The target is a SnoaL-like domain-containing protein. Its modelled binding site spans a sheet of strands and the neighbouring loops and helices, mixing hydrophobic and charged side chains.

Target sequence: MTTQTSARELAETYFRAWEAGDFDTMRGLLADDVDFVGALGTARGTEEALAGLRGLGKVLEKIDVKVRVAEGDEVITWFDLCTAVAPPAPTANWMHVAHGKIARIRVTFDPRGLLEGFAKSS

The binder is a helical, 78-residue minibinder that starts without a reliable pose on the target.

Starting sequence: SKEEEMKKYLKEYIEYLKNPEFDELMKELHEAAEKAKSGSKEDMREVARLADELLKYRQPKQERSNMNVEQIREIALQ

Predicted structure:
Amino acid sequence: MTTQTSARELAETYFRAWEAGDFDTMRGLLADDVDFVGALGTARGTEEALAGLRGLGKVLEKIDVKVRVAEGDEVITWFDLCTAVAPPAPTANWMHVAHGKIARIRVTFDPRGLLEGFAKSS
Amino acid sequence: SKEEEMKKYLKEYIEYLKNPEFDELMKELHEAAEKAKSGSKEDMREVARLADELLKYRQPKQERSNMNVEQIREIALQ
């Protein structure tokens, strides 16, 4: 079988797995040296990236995808990040796929709601 | 204490983001995303460009122990 998973398909599986708390599946999607840059911090490598996604996953209620566009090895997903601690945060996720794995992730949203929500929990 | 240091960091980060240029870029991003709902690849490239530009406003992490979402949540839950 030589059929390769498209960048769009990898992104779709990533978000579905994250929303379901299926981090074993997510581990299989990420390159060993994945480069994650997000509004709340950065991670290099699979384990650092999963640690952050697990952390946010604990308050994650829903990923409400509004638009996804794939072009070659690039996928951009615009969605509402719905958590227990802040109002929905419109979020841009930009993935680059290399060698059948997600190799670079950039995530942008207005972090002020989440930061305030976490501060109030203390 | 570490809790007091974390609260100061969060407050400073929130204050840093009180920036008219950041607000304008966020507005532009939301507008570009609305336009891109038609599925146009050109419009989504503009979304990507704006999103990437906005990442320059993330607070620079100064050491290897960058705070991630899990660390922030753990401190907030204590």
């Amino acid at each position: 079988m030589t059929t390769q998973t498209s960048a769009r398909e990898l992104a779709e599986t990533y978000f579905r797995a994250w929303e379901a708390g299926d981090f074993d599946t997510m581990r299989g999607l990420l390159a060993d040296d994945v480069d994650f840059v997000g509004a709340l911090g950065t991670a290099r490598g699979t384990e650092e990236a999963l640690a952050g996604l697990r952390g946010l996953g604990k308050v994650l209620e829903k990923i409400d995808v509004k638009v996804r566009v794939a072009e070659g090895d690039e996928v951009i997903t615009w969605f509402d990040l719905c958590t227990a601690v802040a109002p929905p945060a419109p979020t841009a996720n930009w993935m680059h796929v290399a060698h059948g794995k997600i190799a670079r992730i950039r995530v942008t949203f207005d972090p002020r709601g989440l930061l305030e929500g976490f501060a109030k929990s203390s | 204490s570490k809790e007091e240091e974390m609260k100061k960091y969060l407050k400073e980060y929130i204050e840093y983001l009180k920036n008219p240029e950041f607000d304008e870029l966020m507005k532009e991003l939301h507008e570009a995303a609305e336009k891109a709902k038609s599925g146009s690849k050109e419009d989504m490239r503009e979304v990507a460009r704006l999103a990437d530009e906005l990442l320059k406003y993330r607070q620079p992490k100064q050491e290897r122990s960058n705070m991630n979402v899990e660390q922030i949540r753990e401190i907030a839950l204590q």

All structures and outcomes here are computed predictions, plausible but untested by experiment.

## Round 1

What happens when the binder takes M44I in helix 3 and R58K in a loop?

The pair underperforms the starting design in silico, so the start remains the baseline. Isoleucine adds branching near the backbone and lysine keeps the positive charge, but with no reliable pose, neither can be singled out.

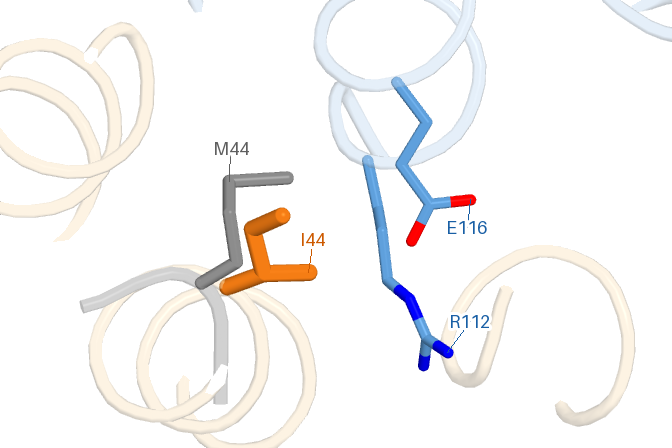
M44I is shown near target R112 and E116, with the old binder laid onto the new pose, the old side chain gray, the new one orange and target residues blue. These views use one predicted model apiece and draw its polar contacts as dashes; only those that persist from model to model count as bonds in the text.

## Round 2

How does A48V in helix 3 fare?

It brings a predicted loss. Valine is bulkier than alanine and less suited to helices, which may matter, though neither version docks convincingly.

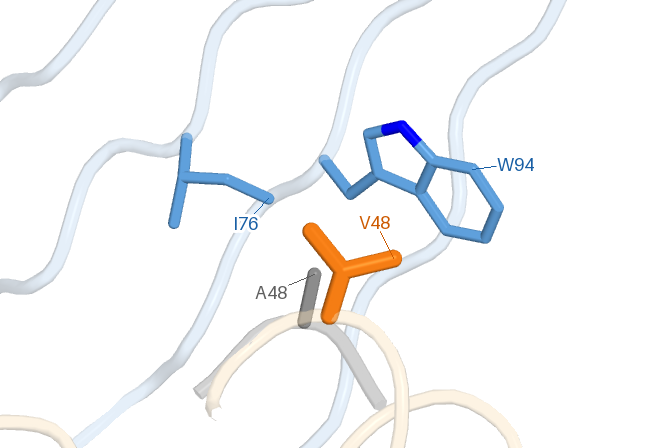
A48V is shown with target I76 and W94.

## Round 3

What does F22N do in helix 2?

This substitution underperforms in silico. A small polar amide replaces a hydrophobic ring, but there are no dependable contacts to explain the result.

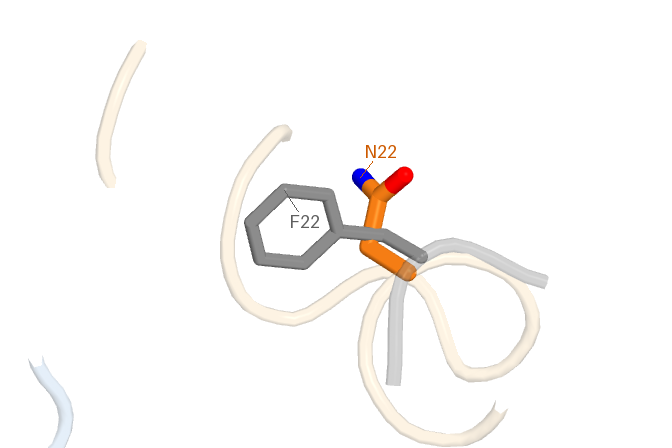
F22N is overlaid on the new pose, with no target residue close enough to draw.

## Round 4

What about a larger ring, F22W?

Tryptophan also gives a predicted loss. The pose stays uncertain, but aromatic character alone seems insufficient here.

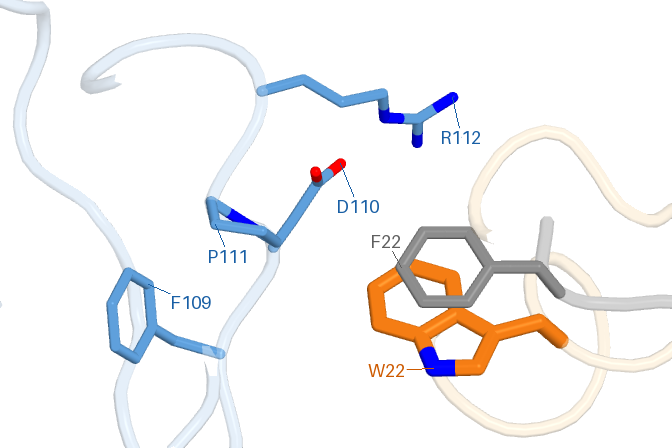
F22W is shown with target F109, D110, P111 and R112.

## Round 5

How does F22P compare with the baseline?

It underperforms in silico, again without a settled pose. Proline lacks the backbone hydrogen used in helical bonding, though the losses across all three replacements suggest a preference for phenylalanine's size and shape.

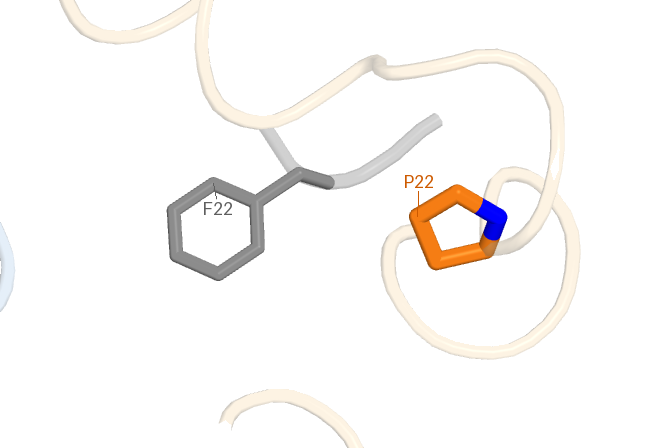
F22P appears in an overlay, with no target residue near enough to show.

## Round 6

What follows from M26R in helix 2?

A predicted loss follows. Arginine puts a charge where methionine offers a flexible hydrophobic chain, a possible cost that the uncertain docking cannot confirm.

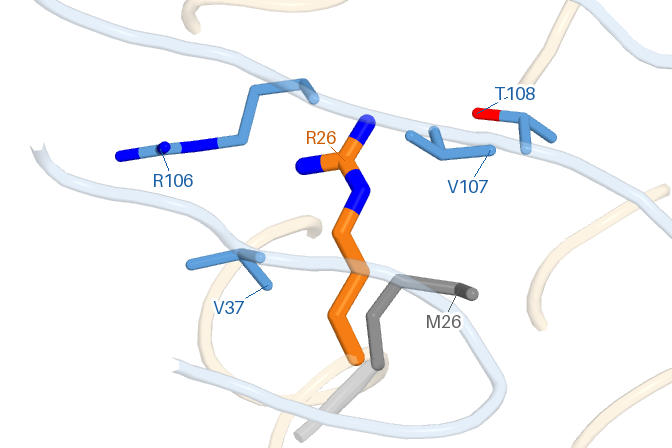
M26R is overlaid near target V37, R106, V107 and T108.

## Round 7

How do L17F in helix 1 and the loop substitution R58T fare together?

They underperform in silico. One enlarges a hydrophobic side chain and the other removes a charge; their effects cannot be separated, and no trustworthy pose emerges.

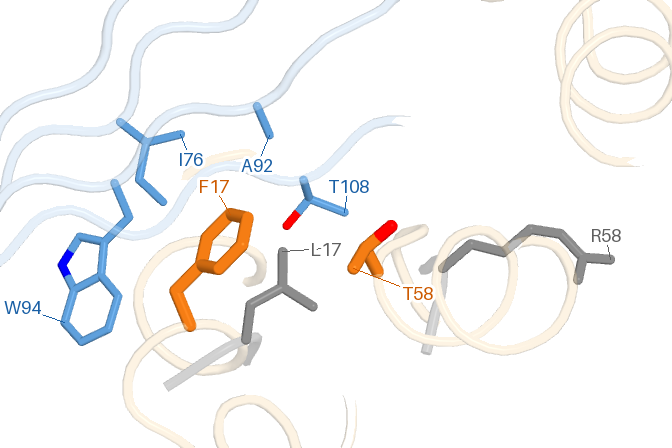
L17F and R58T are overlaid near target I76, A92, W94 and T108.

## Round 8

What comes of pairing N19S in a loop with R73V in helix 5?

The result is a predicted loss. Both side chains shrink and position 73 loses its charge, but the binder's placement is too uncertain to assign a cause.

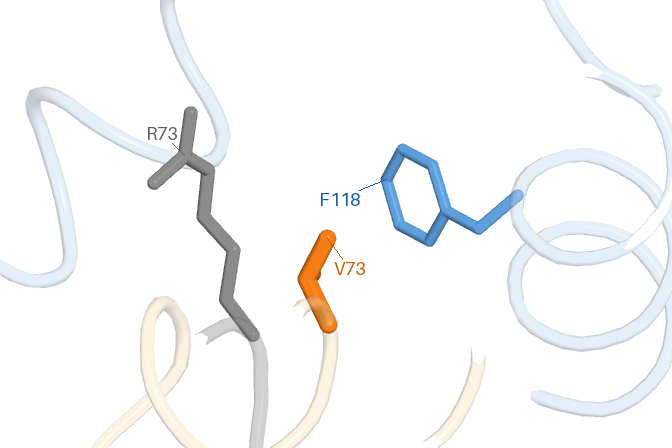
R73V is overlaid near target F118.

## Round 9

What is the effect of L29V in helix 2?

The variant underperforms in silico. With no dependable contacts to inspect, valine's shorter reach is only a possible reason.

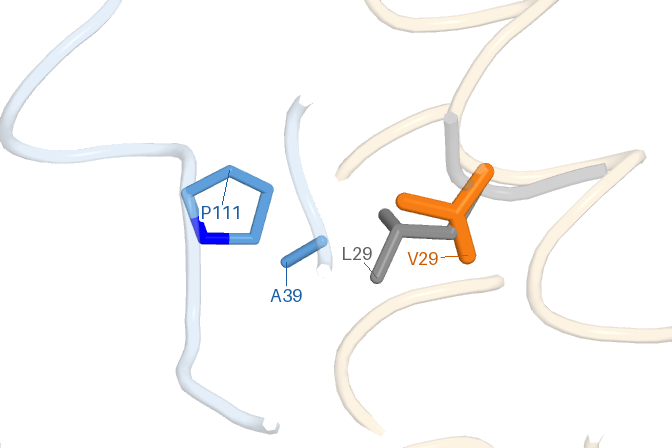
L29V is overlaid near target A39 and P111.

## Round 10

Where do A36V in helix 2 and N66L in a loop leave the design?

They leave it about level in silico and are not kept. Both add hydrophobic bulk without settling the pose.

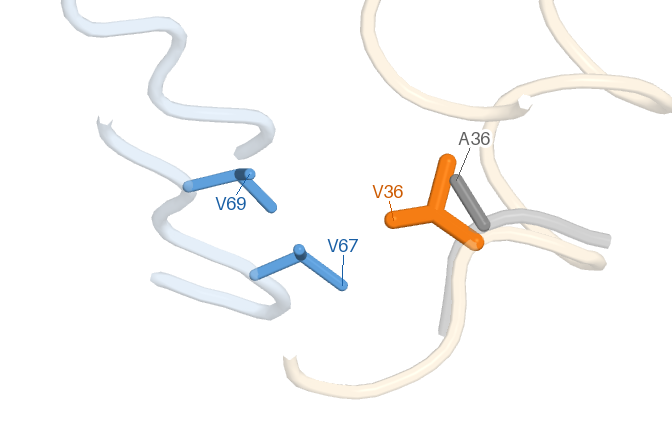
A36V is shown with target V67 and V69.

## Round 11

How does L29A fare?

It gives a predicted loss, with docking still unresolved. Alanine favors helices, so the shared result with valine suggests that losing leucine's bulk is the problem.

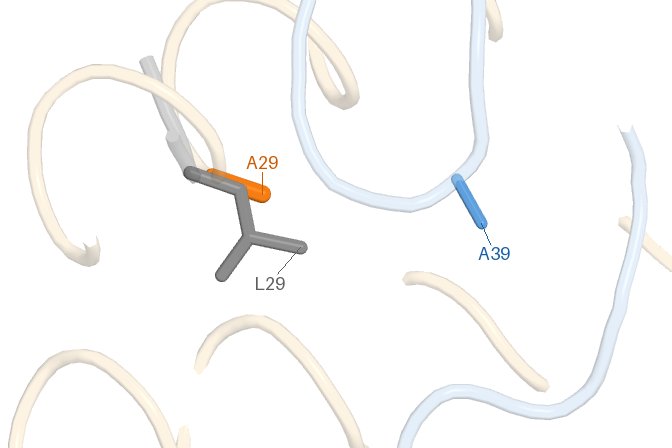
L29A is overlaid near target A39.

## Round 12

What does R45M do in helix 3?

It roughly matches the baseline in silico. Methionine keeps a long side chain while dropping the charge, and the pose remains uncertain. The starting design is still the baseline.

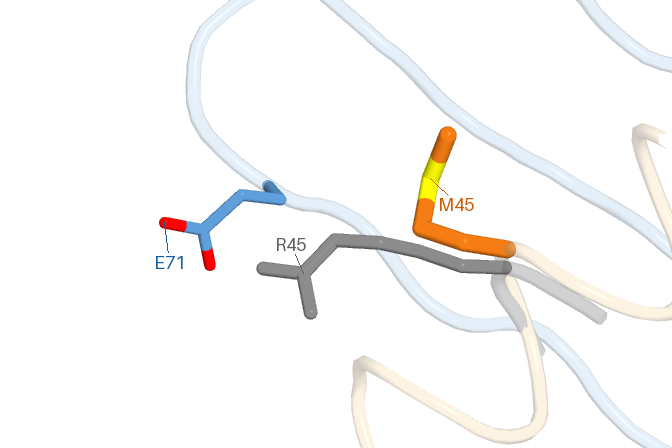
R45M is shown with target E71.

## Round 13

What happens with the charge reversal E3K in helix 1?

It brings a large predicted gain and becomes the baseline. The binder now adopts a reliable pose, yet its K3 makes no consistent contact with the target. Direct contacts therefore do not explain the gain; a shift in the binder's charge balance is one possibility.

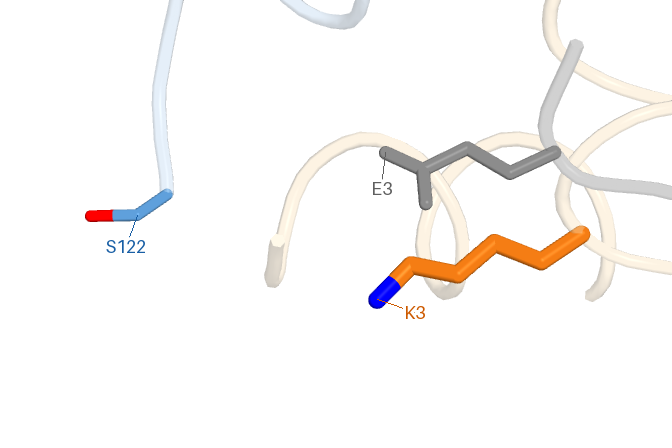
E3K is shown with target S122.

## Round 14

How does I72W in helix 5 compare?

It ties approximately with the baseline in silico and is not kept. Binder I72 rests against target L40 and F118, whereas W72 meets L40 and L56. Elsewhere, binder I75 picks up target F118, binder V69 loses target L40 and L56, and binder R73 is no longer close to target K58. The larger ring seems to redistribute packing without net benefit.

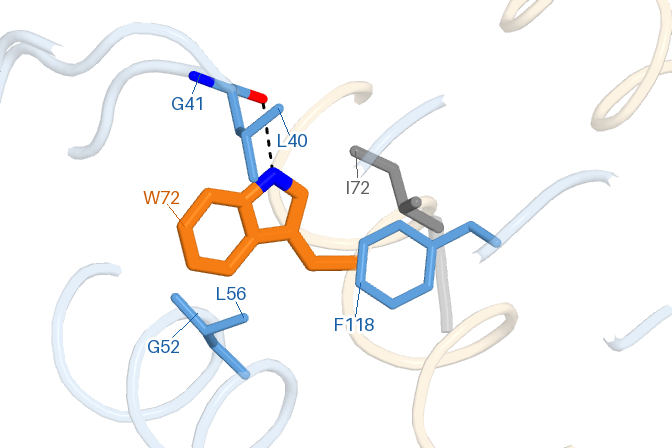
I72W is shown with target L40, G41, G52, L56 and F118.

## Round 15

What does R73Q do in the same helix?

It outperforms the baseline in silico and is carried forward with E3K. Binder R73 lies against target K58, V59 and F118, placing its positive charge beside that of K58. Neutral Q73 instead touches target G55, so relief of repulsion is a likely explanation. Meanwhile, binder K41 gains contact with target E71, while binder Y13 and V69 lose target P111 and L56, respectively.

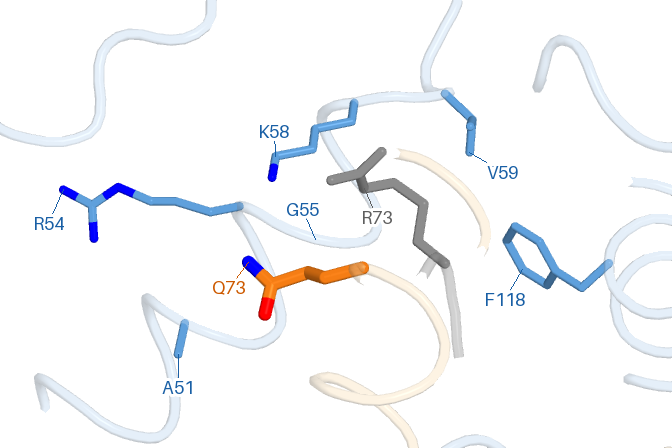
R73Q is shown with target A51, R54, G55, K58, V59 and F118.

## Round 16

How does A48V fare on this baseline?

It causes a large predicted loss and is dropped. Binder A48 nestles against target I76 and W94, and with valine the reliable pose disappears. The space probably fits a methyl group but not a branched side chain, consistent with round 2.

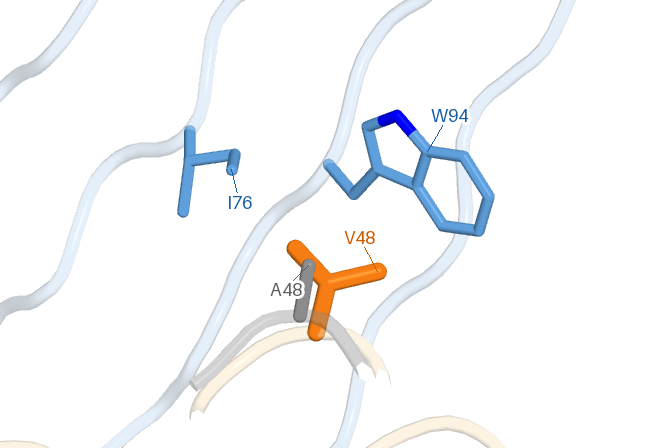
A48V is shown beside target I76 and W94.

## Round 17

What results from K61I in helix 4 together with Q73V?

The pair far outperforms the baseline in silico, and both are kept. Binder K61 has no consistent target contact, and I61 only grazes target L115. Binder V73 retains the contact with target G55 and adds F118, plausibly suiting this nonpolar patch without restoring charge repulsion.

Elsewhere, binder K7 and Y13 gain packing against target A119 and P111, respectively, and binder Q62 hydrogen-bonds to the backbone of target T42. Binder R58 loses target V37, and binder V69 loses target G52. Neither substitution earns sole credit, and valine at 73 is also part of the losing pair in round 8, so context may matter.

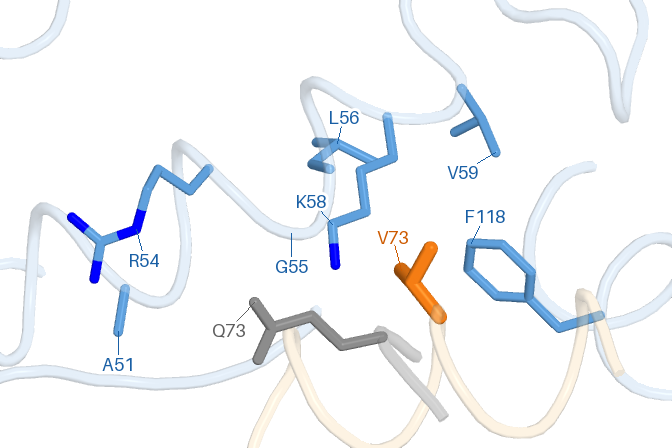
Q73V is shown with target A51, R54, G55, L56, K58, V59 and F118.

## What this target wants

The best design carries E3K, K61I and R73V, and far outperforms the start in silico, with a confidently modelled interface.

Final sequence: SKKEEMKKYLKEYIEYLKNPEFDELMKELHEAAEKAKSGSKEDMREVARLADELLKYRQPIQERSNMNVEQIVEIALQ

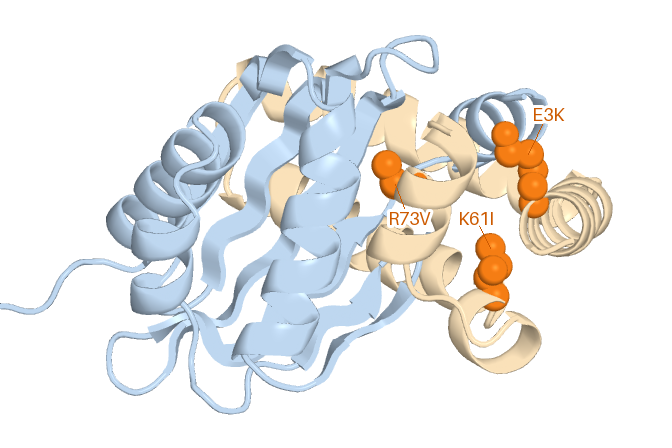
The final complex shows the target in pale blue and the binder in pale orange, with side chains that differ from the start as orange spheres.

The predictions favor broad hydrophobic packing. Binder L10, Y13, I14 and L17 cover the target helix running from P111 to A119, while binder F22 and M26 lie against target D110. Binder L29, H30 and A33 gather around target W78. Along the sheet, binder M44 meets target V67, V69 and I76, the small binder A48 fits against target I76 and W94, and binder L54 and L55 rest on target T108. Binder I72, V73 and A76 supply nonpolar surface for target F118.

Complementary charges accompany this packing: binder D23, R45 and E74 form modelled salt bridges with target R112, E71 and K58, respectively, although R45M makes little difference in the starting design.

The predictions favor keeping phenylalanine at binder position 22, methionine at 26, leucine at 29 and alanine at 48, with lysine at 3 and, in that setting, an uncharged residue at 73. They argue against crowding target I76 and W94, trimming the leucine that meets target W78, or placing a positive charge beside target K58.